Biochemist: The target is a DUF4351 domain-containing protein from [Eubacterium] hominis: RNIKEELCQKAKLKGIQQGQFHIIKQQIKKKYGKDETTWLKTLNQTQLEHITEFIFDYDSIEELKVAIEQIGN

The starting antibody Fv, numbered sequentially along its heavy (HC) and light (LC) chains, is: VH: EVQLVQSGAEVKKPGESLNISCKASGYSFTDYEIAWVRQLPGKGLEWMGIIRPDDSKTRYSPSFQGQVTISADKSISTAYLQWRSLKASDSAVYYCARNPIYGADLDLWGRGTLVTVSS VL: QSVLTQPPSVSGAPGQRVTISCAGSSSKISSRANVYWYQQLPGTAPKLLIYGNDKRASGVPDRFSGSKSGTSASLAITGLQAEDEADYYCQSLIITKSLVTVFGTGTKVTVL

Predicted complex (target, then binder):
């Protein structure tokens, strides 16, 4: 796999991840009224992907955090 | 010293109430949750429930919901496990243990409180 | 069911390797949740060995290792020593609305 192709795929992945982060941040702010940017930055990609699934299962941000923190790689 | 110090052994009769305690020292009490774990004689570990001391929010295992009350007094860094009416089947060792807020790793345990309930 | 099943016992000679399985139910919860391991020496409180599936707690020798694949987790003890004779428990959070924790059924390790 050549270096140019690898750099292009890294840039594409970063753009997708940035878009996911903004959507998740908006979902949390809309449901819980809180800016959780600092917490969200501590999460791995697998954890971030689970937030959209779990956000409607938990009435408080604290319970969402408990669930998401237990999601492994 | 970072530790959880549990109250001493109890010998009780069926129908009596009981409150056992778990006092934390050497760390910020509100940075951790306190879990209670039962061990029946010769049996394994059973998670009973947990309390977040900052807001006293509790979660219980379904097996223990309505059977015990978990509480905390953050002014004295102490968690409690309470029975309104003991049964002989409550005879066991009861441990307190902490996990970080939002975590589940029980990284510090008390030595246990032996509760004996007999007629 | 929300049960973590472990073998009741495993045994090995000194210096050998033993493994302890921890299998969750078929529920979606166990495949995604972190697994933790505890050692309980006779007459003592449990002690955390492994957190986050595969990370050793402070002071735990590197002959203890954890792993997880799907709904199954494993604790391995290499270089088995007499002091490793104890009960071992896995633990995981059940990720449902109630957010409750369960311990595995427990495994007695015997050193021959």
């Amino acid at each position: 796999r050549n270096i140019k192709e690898e750099l292009c795929q890294k840039a594409k992945l970063k753009g997708i991840q940035q878009g996911q982060f903004h959507i998740i941040k908006q979902q949390i702010k809309k449901k819980y009224g809180k800016d959780e940017t600092t917490w969200l930055k501590t999460l791995n990609q697998t954890q971030l992907e689970h937030i959209t699934e779990f956000i409607f299962d938990y009435d408080s941000i604290e319970e969402l955090k408990v669930a998401i923190e237990q999601i492994g790689n | 010293e970072v530790q959880l110090v549990q109250s001493g052994a109890e010998v009780k009769k069926p129908g009596e109430s009981l409150n056992i305690s778990c006092k934390a020292s050497g760390y910020s009490f509100t940075d951790y949750e306190i879990a209670w774990v039962r061990q029946l004689p010769g049996k394994g570990l059973e998670w009973m429930g947990i309390i977040r001391p900052d807001d006293s929010k509790t979660r219980y295992s379904p097996s223990f919901q309505g059977q015990v009350t978990i509480s905390a007094d953050k002014s004295i860094s102490t968690a409690y496990l309470q029975w309104r009416s003991l049964k002989a089947s409550d005879s066991a060792v009861y441990y307190c243990a902490r996990n970080p807020i939002y975590g589940a790793d029980l990284d510090l345990w008390g030595r246990g409180t032996l509760v004996t309930v007999s007629s | 069911q929300s049960v973590l099943t472990q073998p009741p016992s495993v045994s090995g000679a000194p210096g050998q390797r033993v493994t302890i399985s921890c299998a969750g139910s078929s529920s979606k919860i166990s495949s995604r949740a972190n697994v933790y391991w505890y050692q309980q020496l006779p007459g003592t409180a449990p002690k955390l060995l492994i957190y986050g599936n595969d990370k050793r707690a402070s002071g735990v020798p590197d002959r203890f290792s954890g792993s997880k694949s799907g709904t199954s987790a494993s604790l391995a003890i290499t270089g088995l020593q007499a002091e490793d004779e104890a009960d071992y428990y896995c633990q995981s959070l059940i990720i449902t609305k109630s957010l409750v924790t369960v311990f595995g059924t427990g495994t007695k390790v015997t050193v021959l």

Structural biologist: All structures here are computed models, and the binding outcomes are predictions, not measurements.

Biochemist: What is the net effect of HC R52->V, HC A104->N and LC N34->F?

Structural biologist: HC R52 rests on target E62, HC A104 grazes target Q70, and LC N34 hydrogen-bonds to that glutamine's backbone. The prediction is a large loss in binding. No reliable pose emerges to show why.

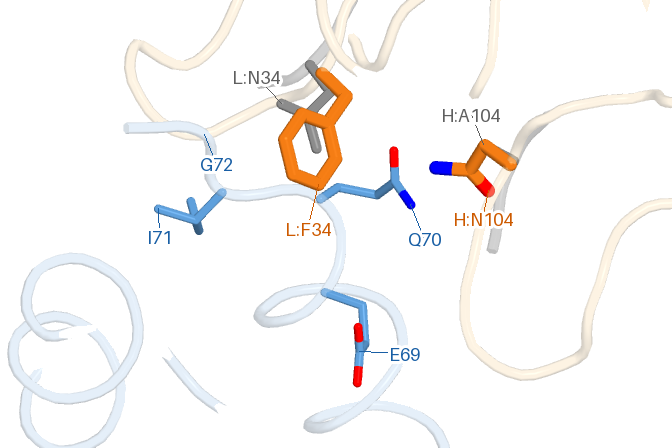
LC N34->F and HC A104->N are overlaid on the earlier pose near target Q70, with old side chains gray, new ones orange and target residues blue. These views use one predicted model apiece and draw its polar contacts as dashes; a bond that most other predictions lack is treated as absent in the text.

Biochemist: Should we expect improvement from HC R52->F and HC Y102->K?

Structural biologist: Both original residues touch target E62, and the tyrosine also covers target K65 and V66. No, expect a steep decline. The placement is uncertain, but lysine may substitute poorly for a broad ring.

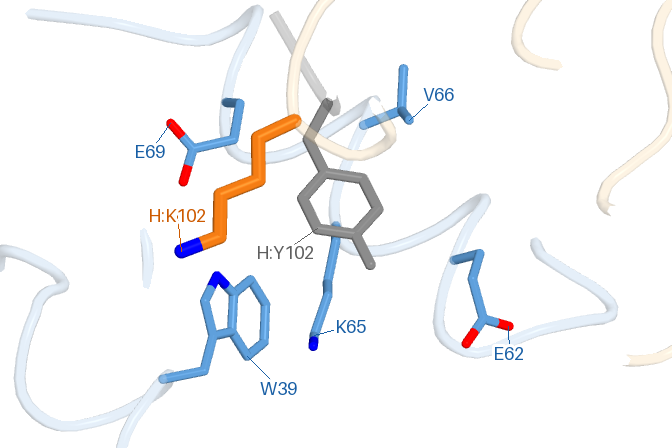
HC Y102->K is shown with target E62, K65 and V66.

Biochemist: Is the mutant with HC A104->L and LC L93->V a better binder?

Structural biologist: The alanine brushes target Q70, and LC L93 packs against it. No, it is predicted to be far poorer. Without a dependable pose, I can only suspect a disturbed fit around that glutamine.

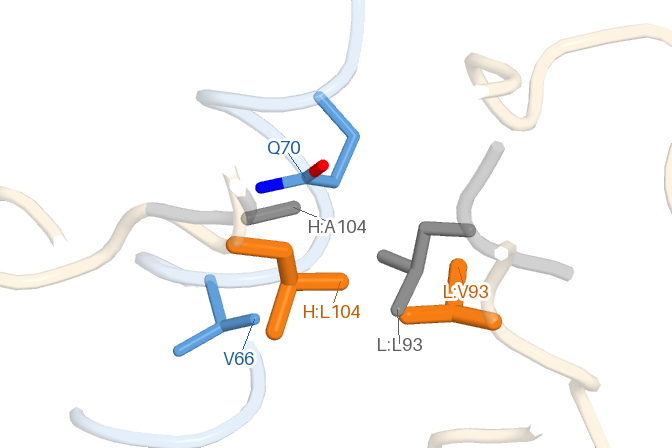
LC L93->V and HC A104->L appear with target V66 and Q70.

Biochemist: What do HC Y102->I, LC R32->S and LC N53->Q do together?

Structural biologist: The tyrosine covers target E62, K65 and V66. The arginine contacts target H50, F54, I71 and G72 and forms a salt bridge with E53, while the asparagine skims G72. Predicted binding falls sharply, with no trustworthy pose to separate the causes.

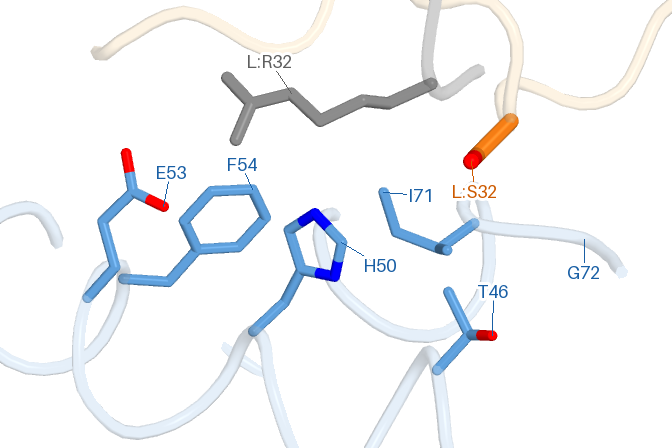
LC R32->S is shown with target H50, E53, F54 and I71.

Biochemist: Would HC R52->N with HC Y102->L help?

Structural biologist: These again replace both residues lying against target E62. No, expect a decline, so the starting design remains the incumbent. The mutant's placement is too uncertain to explain it.

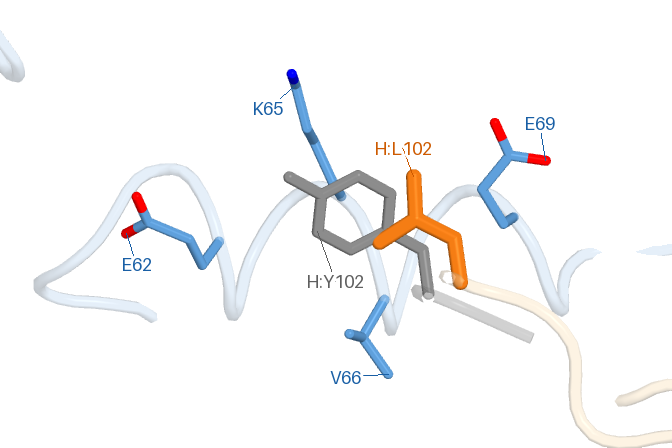
HC Y102->L appears with target E62, K65 and V66.

Biochemist: Does LC I95->F with LC S98->K beat the incumbent?

Structural biologist: In CDR-L3, the isoleucine touches target F54, while the serine has no consistent partner. Yes, this is the better predicted binder, and both mutations carry forward. The phenylalanine keeps target F54 and adds A67, Q70 and I71, while the lysine finds no lasting contact. The ring plausibly fills a largely hydrophobic patch, though neither mutation is tested alone.

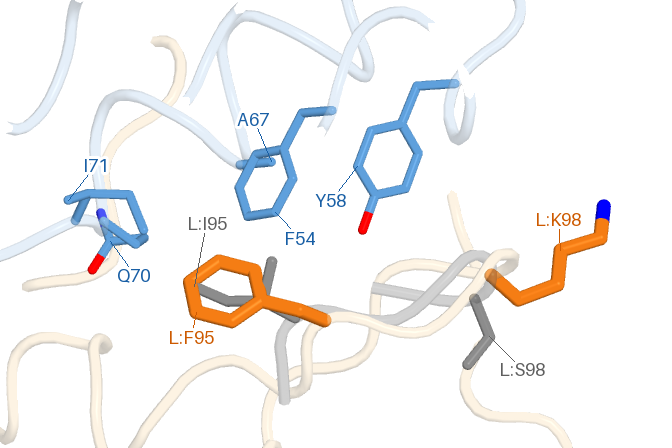
LC I95->F and LC S98->K are shown with target F54, Y58, A67, Q70 and I71.

Biochemist: What is the net effect of LC S30->H, LC R32->S and LC L93->F?

Structural biologist: LC S30 has no regular partner, LC R32 engages target H50, E53, F54 and G72, and LC L93 meets target V66 and Q70. A net gain is predicted, making this the incumbent. The histidine hydrogen-bonds to target H50 and touches I71. The new serine gives up the salt bridge but keeps the backbone bond to target G72 and touches I71, and the phenylalanine lies against target Q70. The added contacts may together outweigh the lost charge pair.

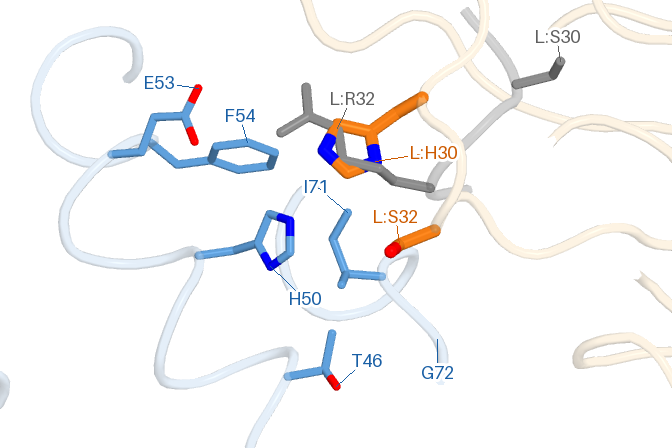
LC R32->S and LC S30->H appear with target H50, E53, I71 and G72.

Biochemist: Should HC Y102->N, LC N34->I and LC Y36->F improve on that?

Structural biologist: HC Y102 still covers target E62, K65 and V66. Both LC residues hydrogen-bond to target Q70, and LC N34 also bonds to the target backbone at E69 and G72. No, expect a decline. The new asparagine bonds to target Q70 instead, and the isoleucine packs against Q70 and I71, but the phenylalanine hardly reaches Q70. Losing one tyrosine's packing and the other's hydroxyl may be the cost.

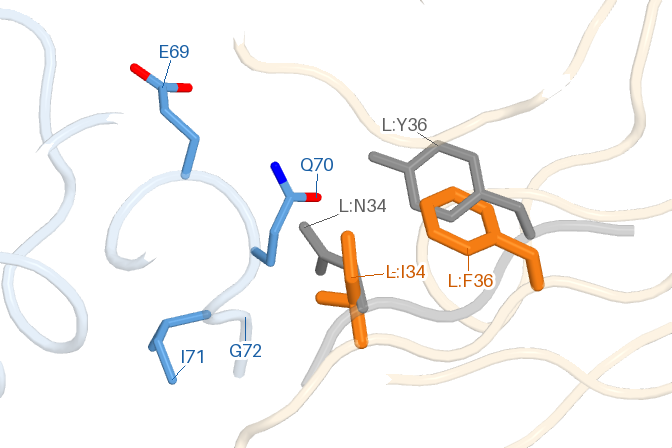
LC N34->I and LC Y36->F are shown with target E69 through G72.

Biochemist: Is the LC F95->W and LC K97->N mutant better?

Structural biologist: The phenylalanine sits among target F54, A67, Q70 and I71, while the lysine only skims D57, Y58 and E63. No, predicted binding is much poorer. Tryptophan loses target A67, and asparagine stays peripheral. Perhaps the larger ring fits badly, but the contacts scarcely explain so large a drop.

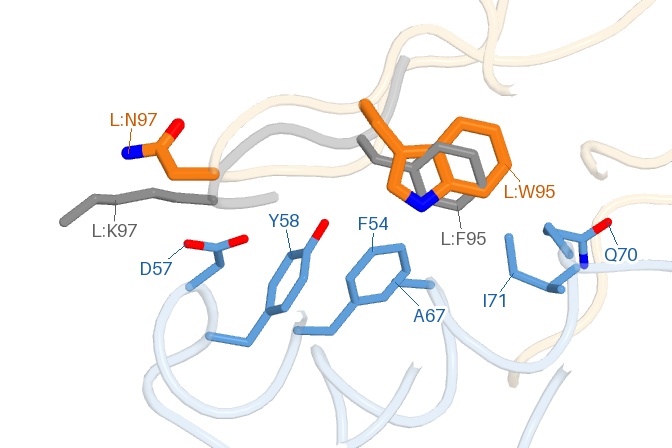
LC F95->W and LC K97->N appear with target F54, D57, Y58 and A67.

Biochemist: How does binding change with LC T96->I and LC K98->E?

Structural biologist: The threonine makes a backbone hydrogen bond with target Y58, and the lysine now forms a salt bridge with target E63. The prediction is a net loss. Both interactions fade to glancing contacts, and the new glutamate probably repels target E63.

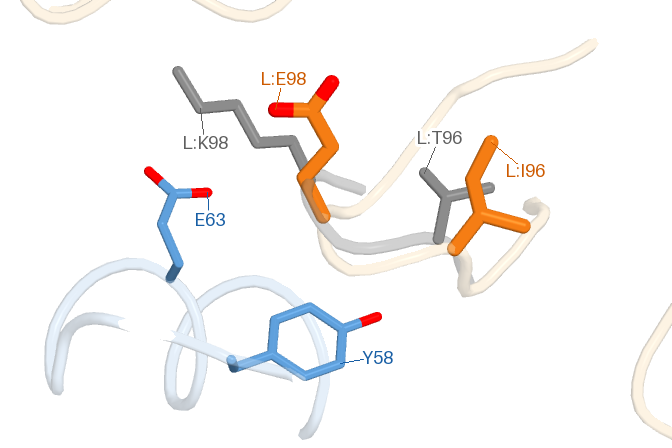
LC K98->E and LC T96->I are shown with target Y58 and E63.

Biochemist: Should we expect a gain from HC Y102->Q and LC L99->I?

Structural biologist: The tyrosine spans target E62, K65 and V66, and the leucine meets V66 and A67. No, expect a large decline. Isoleucine keeps those leucine contacts and adds target Q70, but glutamine merely brushes target E69. Lost aromatic packing is a likely contributor, though LC Y36 and LC K98 lose packing too.

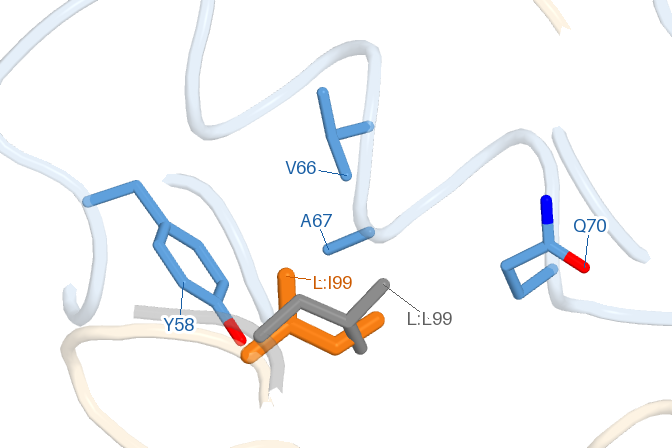
LC L99->I appears with target V66, A67 and Q70.

Biochemist: Does HC R59->Y with LC T96->S make a better binder?

Structural biologist: The arginine grazes target V66, and the threonine bonds to target Y58. No, it is predicted to be poorer. The tyrosine reaches target E63 and the serine preserves the backbone bond, while LC H30 loses target I71. These contacts offer no clear explanation.

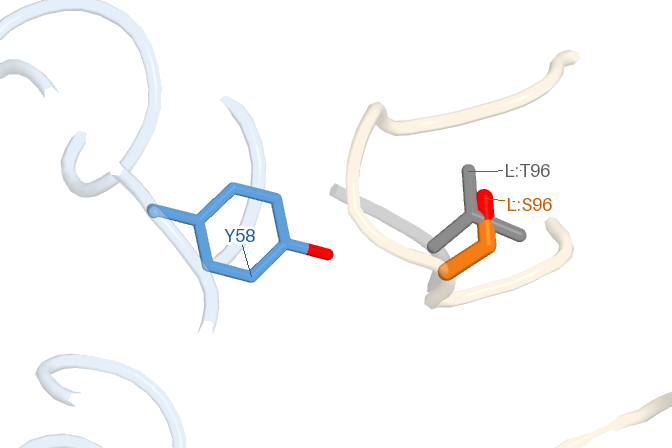
LC T96->S is shown with target Y58.

Biochemist: What is the net effect of HC A104->T, LC H30->W and LC A33->Q?

Structural biologist: HC A104 now packs against target Q70, which LC A33 brushes, and the histidine engages target H50 and I71. A large loss is predicted, with no convincing pose. Every replacement is bigger, so crowding is possible.

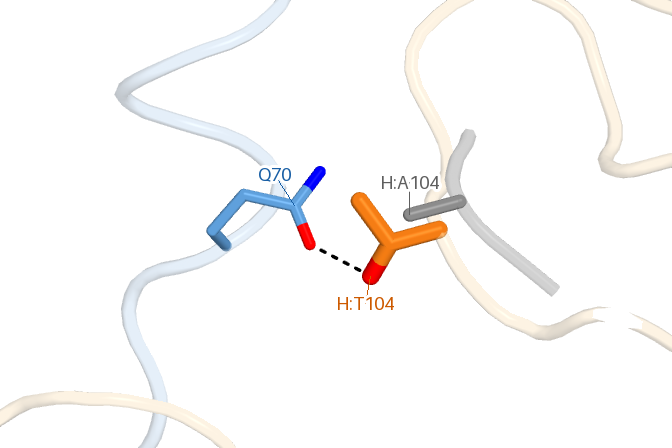
HC A104->T appears with target Q70.

Biochemist: Would LC N34->L and LC K97->G improve the binder?

Structural biologist: The asparagine hydrogen-bonds to target E69, Q70 and G72, while the lysine skims D57, Y58 and E63. Yes, improvement is expected, and this becomes the incumbent. Leucine keeps the backbone bond to target Q70 and packs along Q70, I71 and G72, while glycine gains a backbone bond to target Y58. Nonpolar packing and a more flexible loop may help, even though LC Y36 and LC K98 lose packing.

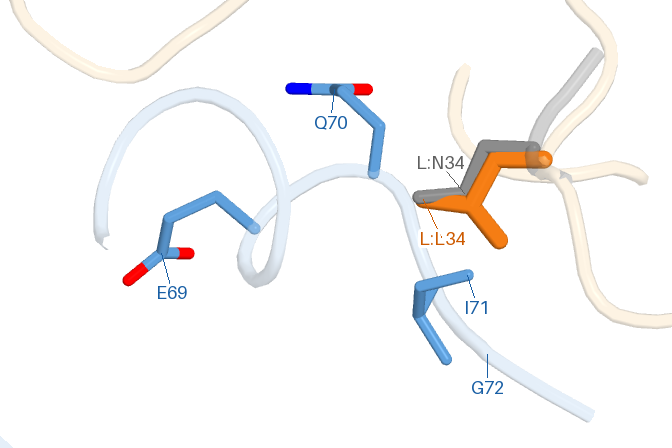
LC N34->L is shown with target E69 through G72.

Biochemist: Is the mutant with HC Y102->F, LC H30->D and LC A33->T better?

Structural biologist: The tyrosine covers target E62, K65 and V66, the histidine bonds to target H50, and the alanine grazes target Q70 and I71. No, predicted binding is far poorer. With no reliable pose, I cannot single out the missing hydroxyl, the new charge or the added bulk.

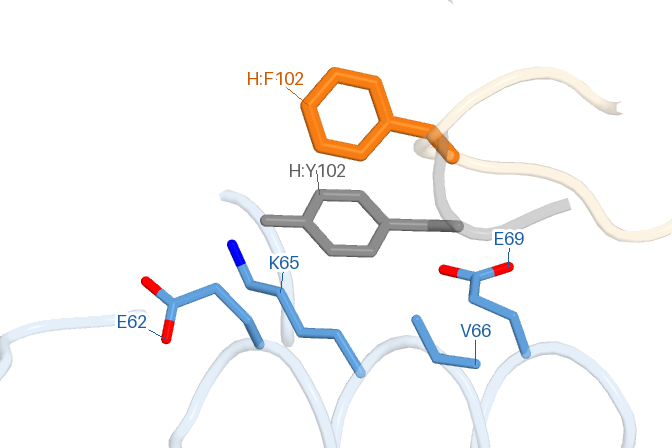
HC Y102->F is overlaid on the earlier pose near target E62, K65, V66 and E69.

Biochemist: What do LC F95->Y and LC T96->Y do to binding?

Structural biologist: The phenylalanine contacts target F54, A67, Q70 and I71, and the threonine bonds to Y58. The prediction is a large loss. LC Y95 keeps target F54 and bonds to D57 but leaves the other three, while LC Y96 has no stable partner. The hydroxyl at LC 95 may draw the ring off its patch, or its bulky neighbor may shift the loop.

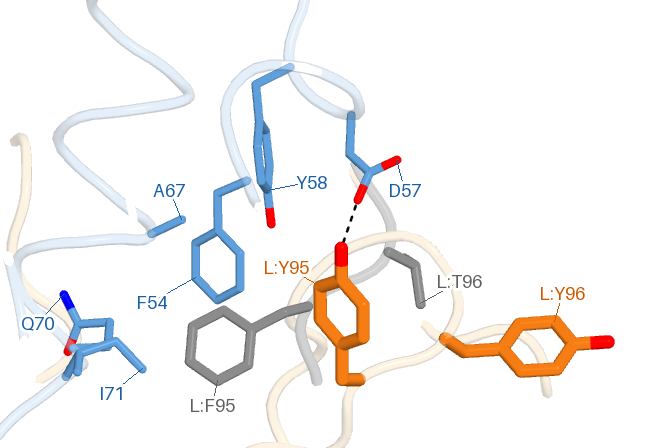
LC F95->Y and LC T96->Y appear with target F54, D57, Y58 and I71.

Biochemist: Which design is best overall?

Structural biologist: The one carrying LC S30->H, R32->S, N34->L, L93->F, I95->F, K97->G and S98->K, with HC unchanged. It is predicted to bind far better than the start, with moderate confidence in its interface: VH: EVQLVQSGAEVKKPGESLNISCKASGYSFTDYEIAWVRQLPGKGLEWMGIIRPDDSKTRYSPSFQGQVTISADKSISTAYLQWRSLKASDSAVYYCARNPIYGADLDLWGRGTLVTVSS VL: QSVLTQPPSVSGAPGQRVTISCAGSSSKIHSSALVYWYQQLPGTAPKLLIYGNDKRASGVPDRFSGSKSGTSASLAITGLQAEDEADYYCQSFIFTGKLVTVFGTGTKVTVL

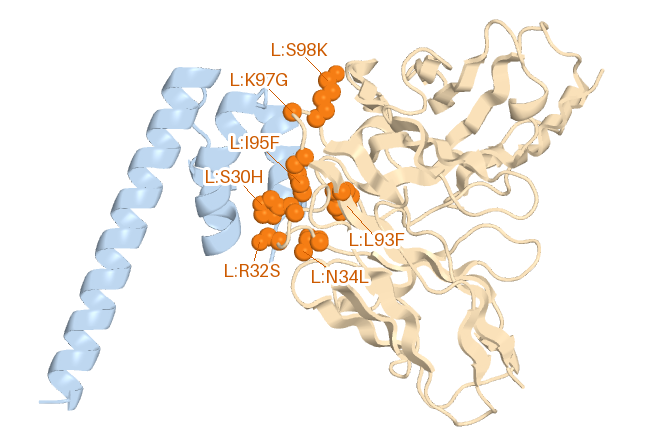
The final complex shows the target pale blue, the binder pale orange and the mutated side chains as orange spheres.

Biochemist: So what does this target want from a binder?

Structural biologist: The predictions favor close packing around target Q70 and I71, using leucine at LC 34, phenylalanines at LC 93 and 95, a small alanine at HC 104 and a hydrogen bond from LC Y36. They favor LC H30 against target H50, HC Y102 across target E62, K65 and V66, HC R52 beside it, and LC L99 on target V66 and A67. Compact residues make backbone bonds, LC S32 to target G72, and LC T96 and LC G97 to target Y58.

They disfavor replacing HC Y102 or LC T96, enlarging HC A104, putting tryptophan or tyrosine at LC 95, and placing an acid near target E63. Because the mutations always come in groups, each preference remains an inference.